# Designing a minibinder against an EthD domain-containing protein

The target is an EthD domain-containing protein from leotiomyceta.

Target sequence: MTFSILLFNYRKPGVTPAEFRAKCEALIPLIKEITGQHFPLAHTRRYLLRTEGKGETERNPTTPATVPRGSQADFDYDAIAELTFADQAAFGKFIALMQEPDNAKRIAEAEDEVMDKTKSGIVVLGETIVTTKD

Starting binder sequence: SDEAYKRMEKRLTAQVDIAEASVDDAVKNGASDDEVEFILVMLALMKRIAGDLPKDAYERIKKRLDRLKRRLEAR

Here is the predicted structure of the unmutated complex.
Amino acid sequence: MTFSILLFNYRKPGVTPAEFRAKCEALIPLIKEITGQHFPLAHTRRYLLRTEGKGETERNPTTPATVPRGSQADFDYDAIAELTFADQAAFGKFIALMQEPDNAKRIAEAEDEVMDKTKSGIVVLGETIVTTKD
Amino acid sequence: SDEAYKRMEKRLTAQVDIAEASVDDAVKNGASDDEVEFILVMLALMKRIAGDLPKDAYERIKKRLDRLKRRLEAR
């Protein structure tokens, strides 16, 4: 059974959504280099659409999301990532490589440019069920 | 800010408390290989997250997580 997690990531104060997206995308080659064959089967990034305008939250005062239902506060994060591994053991090997001191330092330095590391969410997914048009 | 890091530490500690209960149960009542692996992987993830905390908070949480891992491996 596959093992998947969701990450909810927030940009630092003063970082634009475009800067955040660019720096987050630049992390992927670094993670691939660090983890090699233990890179996830899929690493999906979904960035919220943010526009210039009056926001309603302290975190996003001038860059609201487009929220047809719900509140701006429900969507203060900037990205949702999903990582999928073949199993729990595969995820464990990935984490071990990410924890090695030199590797962790390289990732942290890149993350620190754009991510608010005090504000993040990680949740383990249960079953993932896909229905396609066909 | 110091308050943001204190909130982060508090939240992570709550997750460590939950993991400790899982380790206690696994040691007392036994657990399948899959259940043990899941706990070990979660301890490793929490240790990685703890690395984002200030040094003293990290060291406190790391010591707890390392102890939990040893207890589970020695079961």

All structures and outcomes here are computed, so statements about binding describe predicted interface quality and have not been tested by experiment.

## Step 1: D34E + E37L + K55E

Q: How does the starting binder, the first incumbent, respond to D34E + E37L + K55E?

A: Predicted binding is about the same, so the incumbent stays. On binder helix 2, E34 only grazes target Q88, where D34 makes a backbone hydrogen bond. L37 gives up E37's hydrogen bond to Q88 but still packs against target Q88 and A89, while binder K47 gains contact with target Q99. Position 55, on helix 3, has no lasting target contact either way. Those hydrogen bonds appear dispensable in this combination.

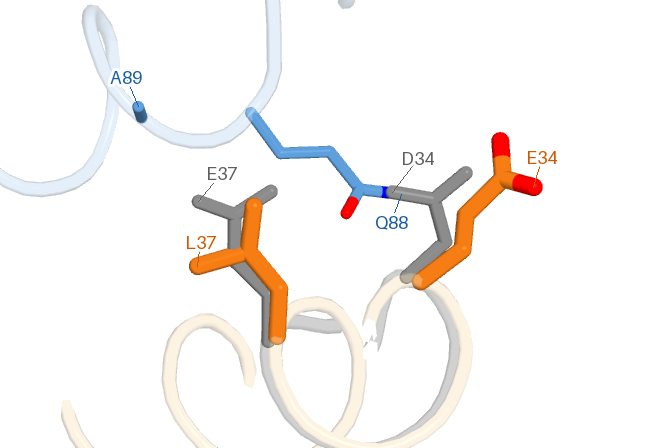
Binder substitutions E37L + D34E beside target Q88 and A89, with old side chains in gray, new ones in orange and target residues in blue. In every panel, a dashed line is a polar contact in that particular model; some don't hold up in repeat predictions, and the text doesn't count them.

## Step 2: A4T + E37A + K47L

Q: What follows from A4T + E37A + K47L?

A: The variant underperforms badly in silico, with no reliable bound structure. In the incumbent, binder A4 on helix 1 rests against target loop residue T118, E37 engages target Q88 and A89, and K47 brushes target Q99. Threonine may crowd the first site, or alanine may leave the second underfilled.

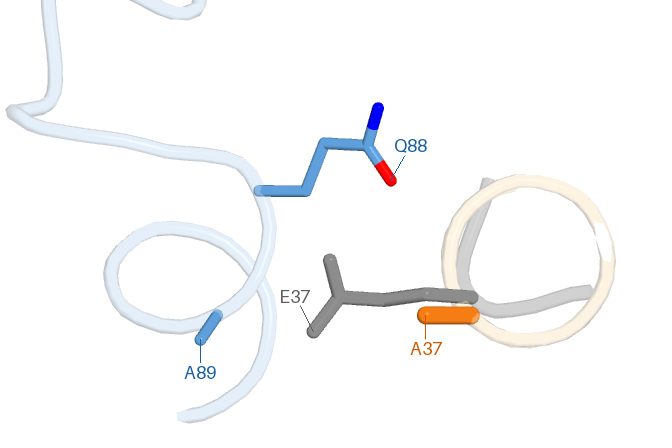
Binder substitution E37A near target Q88 and A89.

## Step 3: A44S + L45I

Q: How does A44S + L45I, at neighbouring positions on helix 2, compare with the incumbent?

A: Predicted binding is far weaker, and the model cannot place the binder with confidence. Binder L45 originally packs against target F91 and I122, while A44 lightly touches target I95 and Q99. Isoleucine branches closer to the backbone than leucine and may fit this greasy patch poorly, though the polar serine could also contribute.

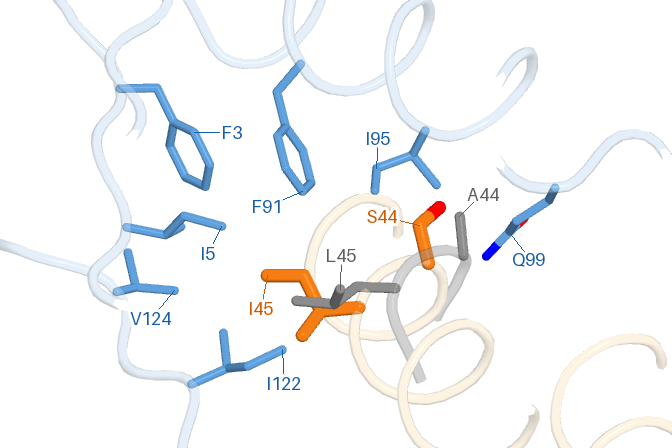
Binder substitutions L45I + A44S with target F91, I95, Q99 and I122.

## Step 4: Y5N + V41I

Q: What is the effect of Y5N + V41I?

A: It underperforms the incumbent in silico. Binder Y5 packs against target T118, which the smaller N5 hardly reaches. I41 keeps valine's contacts with target F91 and G92 and adds Q88, but binder F38 loses its packing on Q88. Binder R48 also reaches target M98. The added contacts apparently fail to offset the losses.

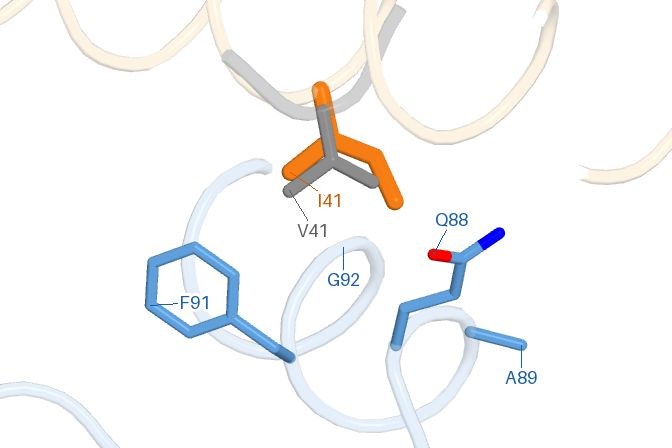
Binder substitution V41I beside target Q88, F91 and G92.

## Step 5: M8Q + M42V + R48T

Q: Where does M8Q + M42V + R48T leave the design?

A: Predicted binding is much weaker, with no dependable complex. In the incumbent, binder M42 lies against target strand residues F3 and V124, R48 against target Q99, and M8 just reaches target K117 and T118. Valine and threonine are shorter and less suited to a helix, so they may cost both reach and stability.

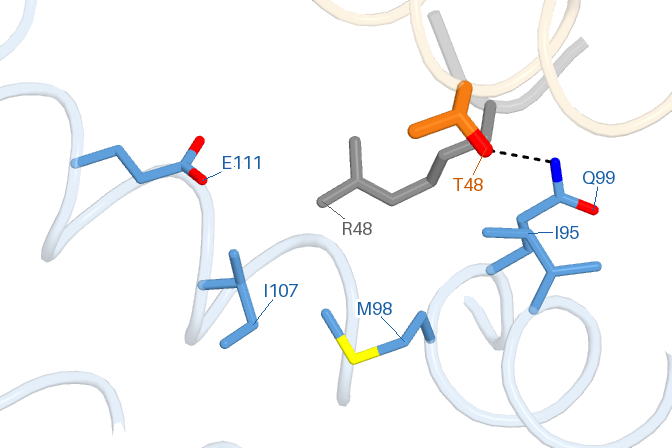
Binder substitution R48T near target M98, Q99 and E111.

## Step 6: Y5W + E37Q

Q: Does Y5W + E37Q change the prediction?

A: The two designs are about level in silico, and the incumbent stays. Binder W5 packs on target T118 as tyrosine does, suggesting that another large aromatic fits. Q37 only skims target Q88 and A89, without glutamate's hydrogen bond. The backbone hydrogen bond with Q88 passes from binder D34 to F38, and binder R48 gains packing on target M98 and a salt bridge with target E111. Gains and losses may cancel.

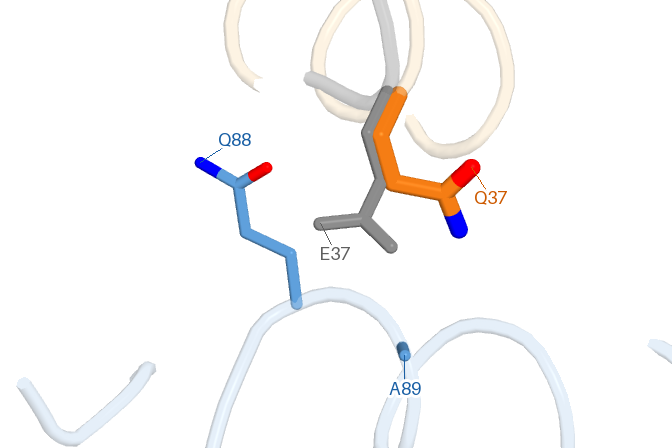
Binder substitution E37Q beside target Q88 and A89.

## Step 7: L45M + D52N

Q: How does the binder fare with L45M + D52N?

A: It underperforms sharply in silico and has no trustworthy docked position. Flexible methionine may fill the space by target F91 and I122 less snugly than binder L45. Binder D52 sits near the like-charged target E111, so neutralizing it might seem helpful, but it also packs against positively charged target K117. That attraction could be lost.

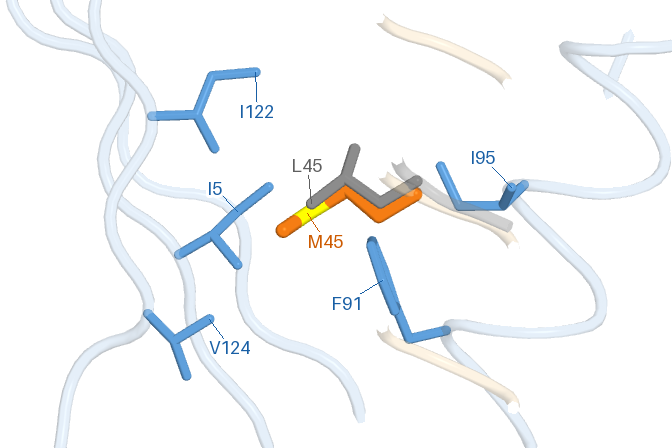
Binder substitution L45M among target F91, I95 and I122.

## Step 8: Y5L + E37Q + D52N

Q: What comes of Y5L + E37Q + D52N?

A: Predicted binding is far weaker, and the binding arrangement is unresolved. E37Q, beside target Q88 and A89, is tolerated in step 6. Suspicion therefore falls more on removing the binder's aromatic ring from target T118 or its negative charge from target K117, though neither substitution is tested alone.

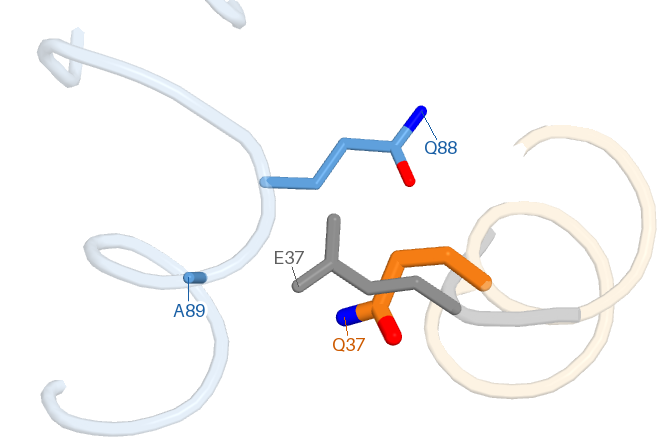
Binder substitution E37Q near target Q88 and A89.

## Step 9: A4L + E37A

Q: How does A4L + E37A measure up?

A: This pair underperforms heavily in silico, yielding no convincing complex. As in step 2, a larger residue replaces binder A4 against target T118, while alanine removes most of the side chain facing target Q88 and A89. Because these changes again come together, crowding and lost contact remain equally plausible.

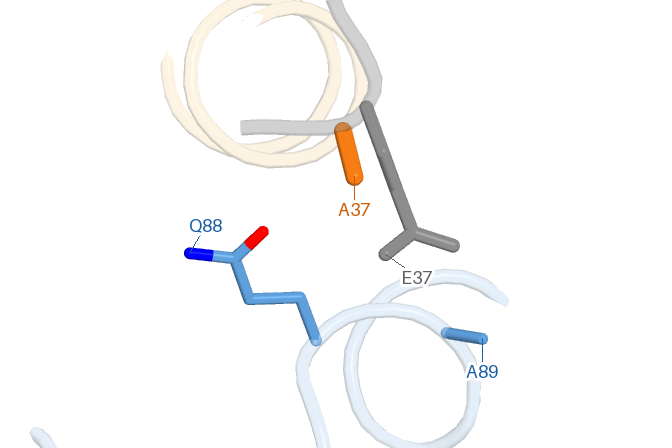
Binder substitution E37A with target Q88 and A89.

## Step 10: A44I + R48L

Q: What does A44I + R48L, one helical turn apart, do to predicted binding?

A: Predicted binding is stronger, and the variant becomes the incumbent. Binder I44 packs against target I95 and Q99, which alanine scarcely touches. L48 retains arginine's contact with Q99 and adds target M98. Binder L45 also gains I95, and K47 settles against Q99. Together, the new hydrophobic side chains probably cover this largely nonpolar stretch of target helix more completely.

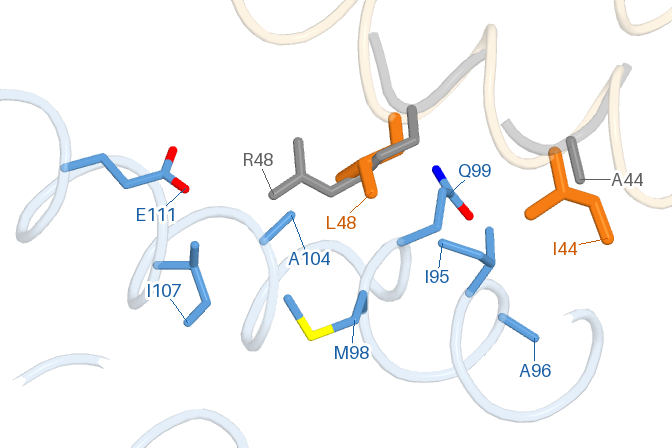
Binder substitutions R48L + A44I against target I95, M98 and Q99.

## Step 11: M8I + L45I

Q: With I44 and L48 in place, what happens with M8I + L45I?

A: The design underperforms by a wide margin in silico, and no credible pose emerges. Binder L45 packs on target F91 and I95 in the incumbent, whereas M8 only brushes target K117 and T118. The resemblance to step 3 suggests that leucine's shape matters at position 45, although M8I may share the blame.

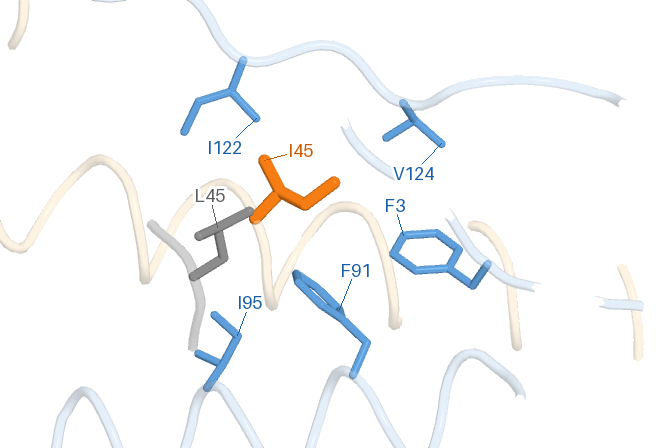
Binder substitution L45I among target F91, I95 and I122.

## Step 12: S22A + G51V

Q: What is the result of S22A + G51V, on helices 1 and 2?

A: Predicted binding is far weaker, with the binder's placement left uncertain. Neither binder S22 nor G51 touches the target consistently, so the contacts do not explain this result. Valine might need room that glycine does not.

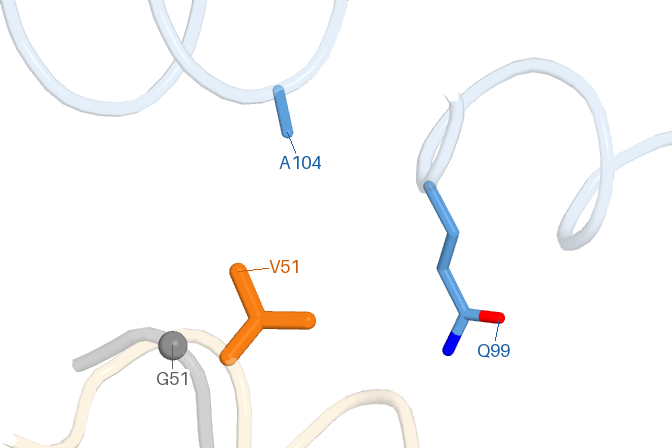
Binder substitution G51V with target Q99 and A104.

## Step 13: M8F + D34E + V41N

Q: How does M8F + D34E + V41N compare with the incumbent?

A: It outperforms by a wide margin in silico and becomes the incumbent. Binder F8 packs against target T118, which methionine only grazes. N41 keeps valine's contact with target F91 and trades packing on G92 for a hydrogen bond to the backbone of target Q88. E34 preserves aspartate's backbone hydrogen bond with Q88. Binder F38 gains one too and packs on target V124, while E37 loses its hydrogen bond to Q88.

A ring against the loop and a short amide suited to the target backbone are both plausible causes, but no variant separates them.

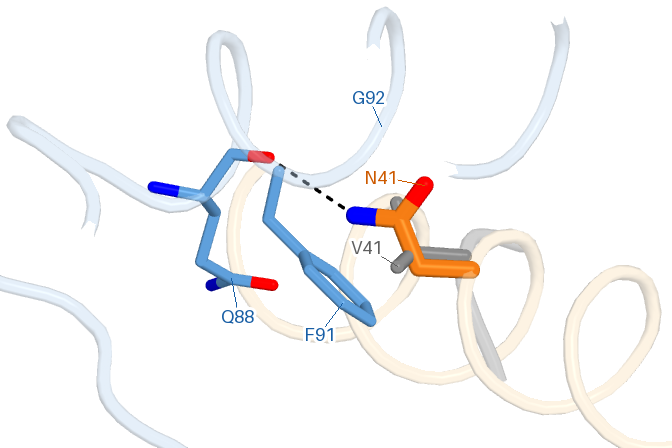
Binder substitution V41N beside target Q88, F91 and G92.

## Step 14: Y5Q + F38W

Q: What does Y5Q + F38W do to this incumbent?

A: Predicted binding is much weaker. Binder Q5 still packs on target T118, but W38 keeps only the packing on target Q88, losing phenylalanine's contacts with target F3 and V124 and its backbone hydrogen bond. The larger ring may not fit against the strands. Binder E37 regains its hydrogen bond to Q88, and binder R11 moves away from the like-charged target K119, evidently without compensating.

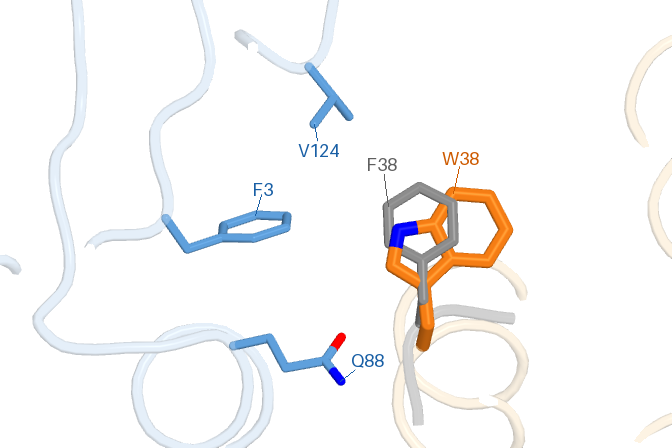
Binder substitution F38W with target F3, Q88 and V124.

## Step 15: Y5L + F38T

Q: How does Y5L + F38T fare at the same positions?

A: It underperforms severely in silico. Binder L5 maintains contact with target T118. T38 packs on target Q88 and hydrogen-bonds to it, but does not reach target F3 or V124. Binder N41 gains a hydrogen bond to Q88, E34 loses its backbone one, and R11 again leaves target K119. Polar contacts seem a poor replacement for phenylalanine's packing, though tyrosine's removal may matter too.

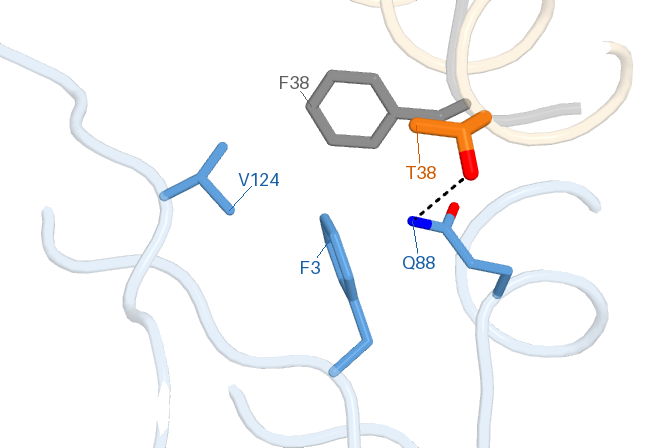
Binder substitution F38T with target F3, Q88 and V124.

## Step 16: E37H + F38V

Q: What is predicted for E37H + F38V?

A: Predicted binding is far weaker. Binder H37 barely reaches target Q88, whereas E37 packs on Q88 and A89, and V38 has no lasting target contact. Binder E34 loses its backbone hydrogen bond, M42 its packing on target F91, and I44 its packing on target Q99. With Y5 untouched this time, the case grows that F38 helps seat helix 2, although E37H remains a possible cause.

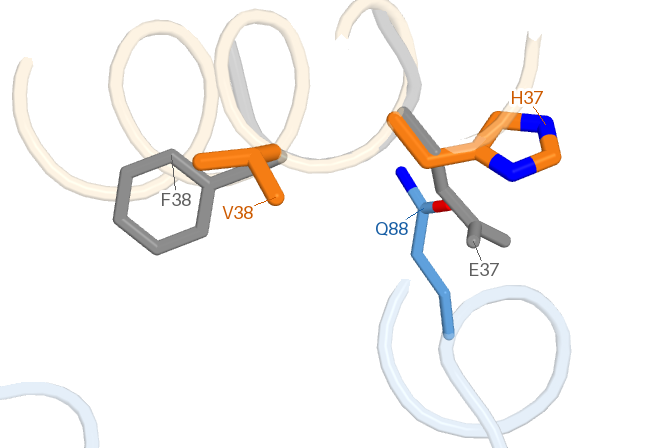
Binder substitutions F38V + E37H near target Q88, with the old binder laid onto the new pose.

## Step 17: L45V + K47R + L48T

Q: How does helix 2 respond to L45V + K47R + L48T?

A: The variant underperforms greatly in silico. Binder V45 touches target F91 and I95 but loses leucine's reach to I122. T48 keeps target Q99 while giving up I95 and M98. R47 hydrogen-bonds to Q99 where lysine packs against it, binder N41 gains I95, and binder D52 moves away from target E111. The shorter side chains probably sacrifice more hydrophobic packing than these gains repay.

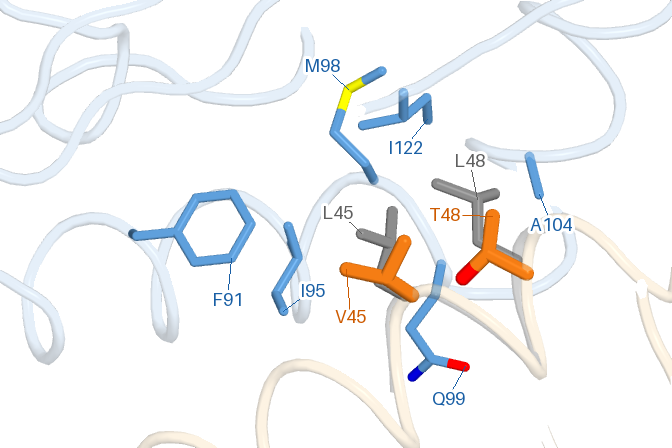
Binder substitutions L45V + L48T with target F91, I95, M98, Q99 and I122.

## Step 18: N41H + I44V

Q: Where does N41H + I44V stand against the incumbent?

A: Predicted binding is weaker. Binder H41 packs on target Q88, F91 and G92 and hydrogen-bonds to Q88, but asparagine's bond to the target backbone is gone, as is binder E34's backbone hydrogen bond. V44 still meets target I95 and Q99, with a smaller side chain. Like isoleucine in step 4, histidine may be too bulky at position 41, or valine may cover I95 less well.

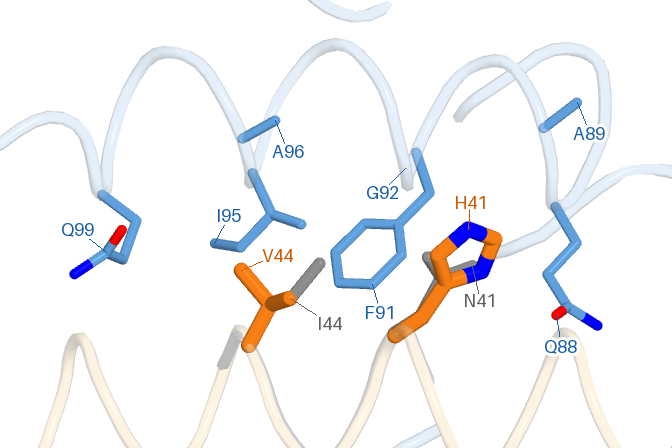
Binder substitutions N41H + I44V along target Q88, F91, G92, I95 and Q99.

## Step 19: E37L + Y58H

Q: What is the effect of E37L + Y58H?

A: It outperforms the incumbent in silico and replaces it. Binder L37 packs on target Q88 and A89 as glutamate does, and position 58, on helix 3, stays clear of steady target contact. Binder E34 loses its backbone hydrogen bond and F38 its packing on target V124, so the contacts do not explain the gain. Leucine may suit a site where glutamate no longer hydrogen-bonds, as it still does in step 1's incumbent, but Y58H could also contribute.

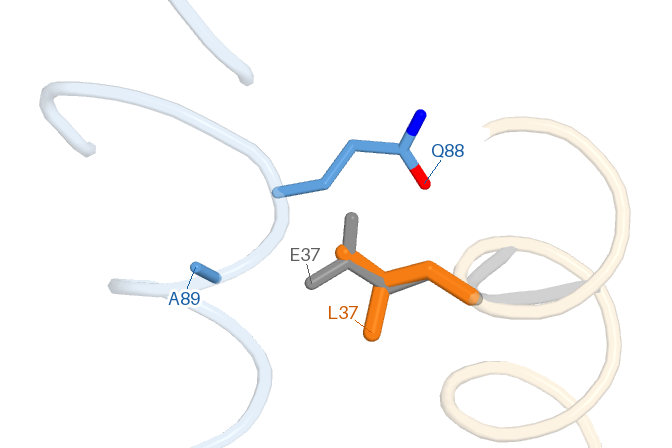
Binder substitution E37L beside target Q88 and A89.

## The resulting design

The best design overall carries M8F + D34E + E37L + V41N + A44I + R48L + Y58H. It far outperforms the starting binder in silico, and its interface is predicted with confidence.

Final binder sequence: SDEAYKRFEKRLTAQVDIAEASVDDAVKNGASDEEVLFILNMLILMKLIAGDLPKDAHERIKKRLDRLKRRLEAR

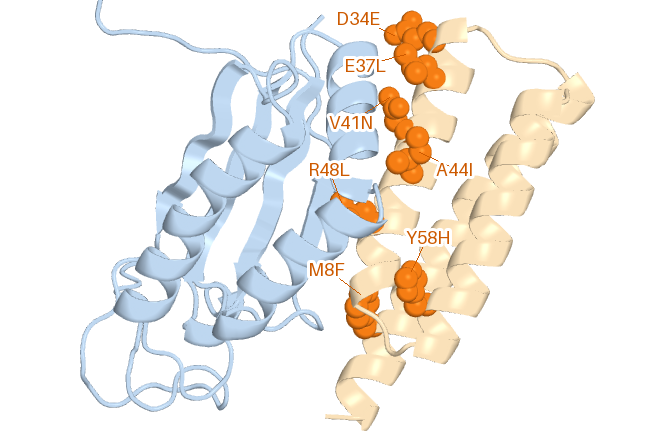
The whole final complex, with the target in pale blue, the binder in pale orange and side chains that differ from the start as orange spheres.

## What this target wants from a binder

The predictions favor a mostly hydrophobic face on binder helix 2, though every preference is inferred from combined substitutions. Binder F38 covers target F3 and Q88, M42 meets V124, and L45 and I49 meet I122. Binder I44 and L48 cover target I95 and Q99, with L48 also reaching M98. Near target Q88, the favored pairing is leucine at binder position 37 and a compact asparagine at 41 that hydrogen-bonds to the target backbone.

At target T118, the predictions favor a small residue at binder position 4 and aromatic rings at 5 and 8. Binder D52 appears worth keeping despite nearby target E111, since it forms a salt bridge with target K117 in the final model.

The predictions argue against replacing binder F38 or L45, even with similar hydrophobic residues, and against alanine at 37, bulkier residues at 41, threonine at 48 and asparagine at 52. In these models, extra hydrogen bonds do not rescue a design that gives up its central hydrophobic packing.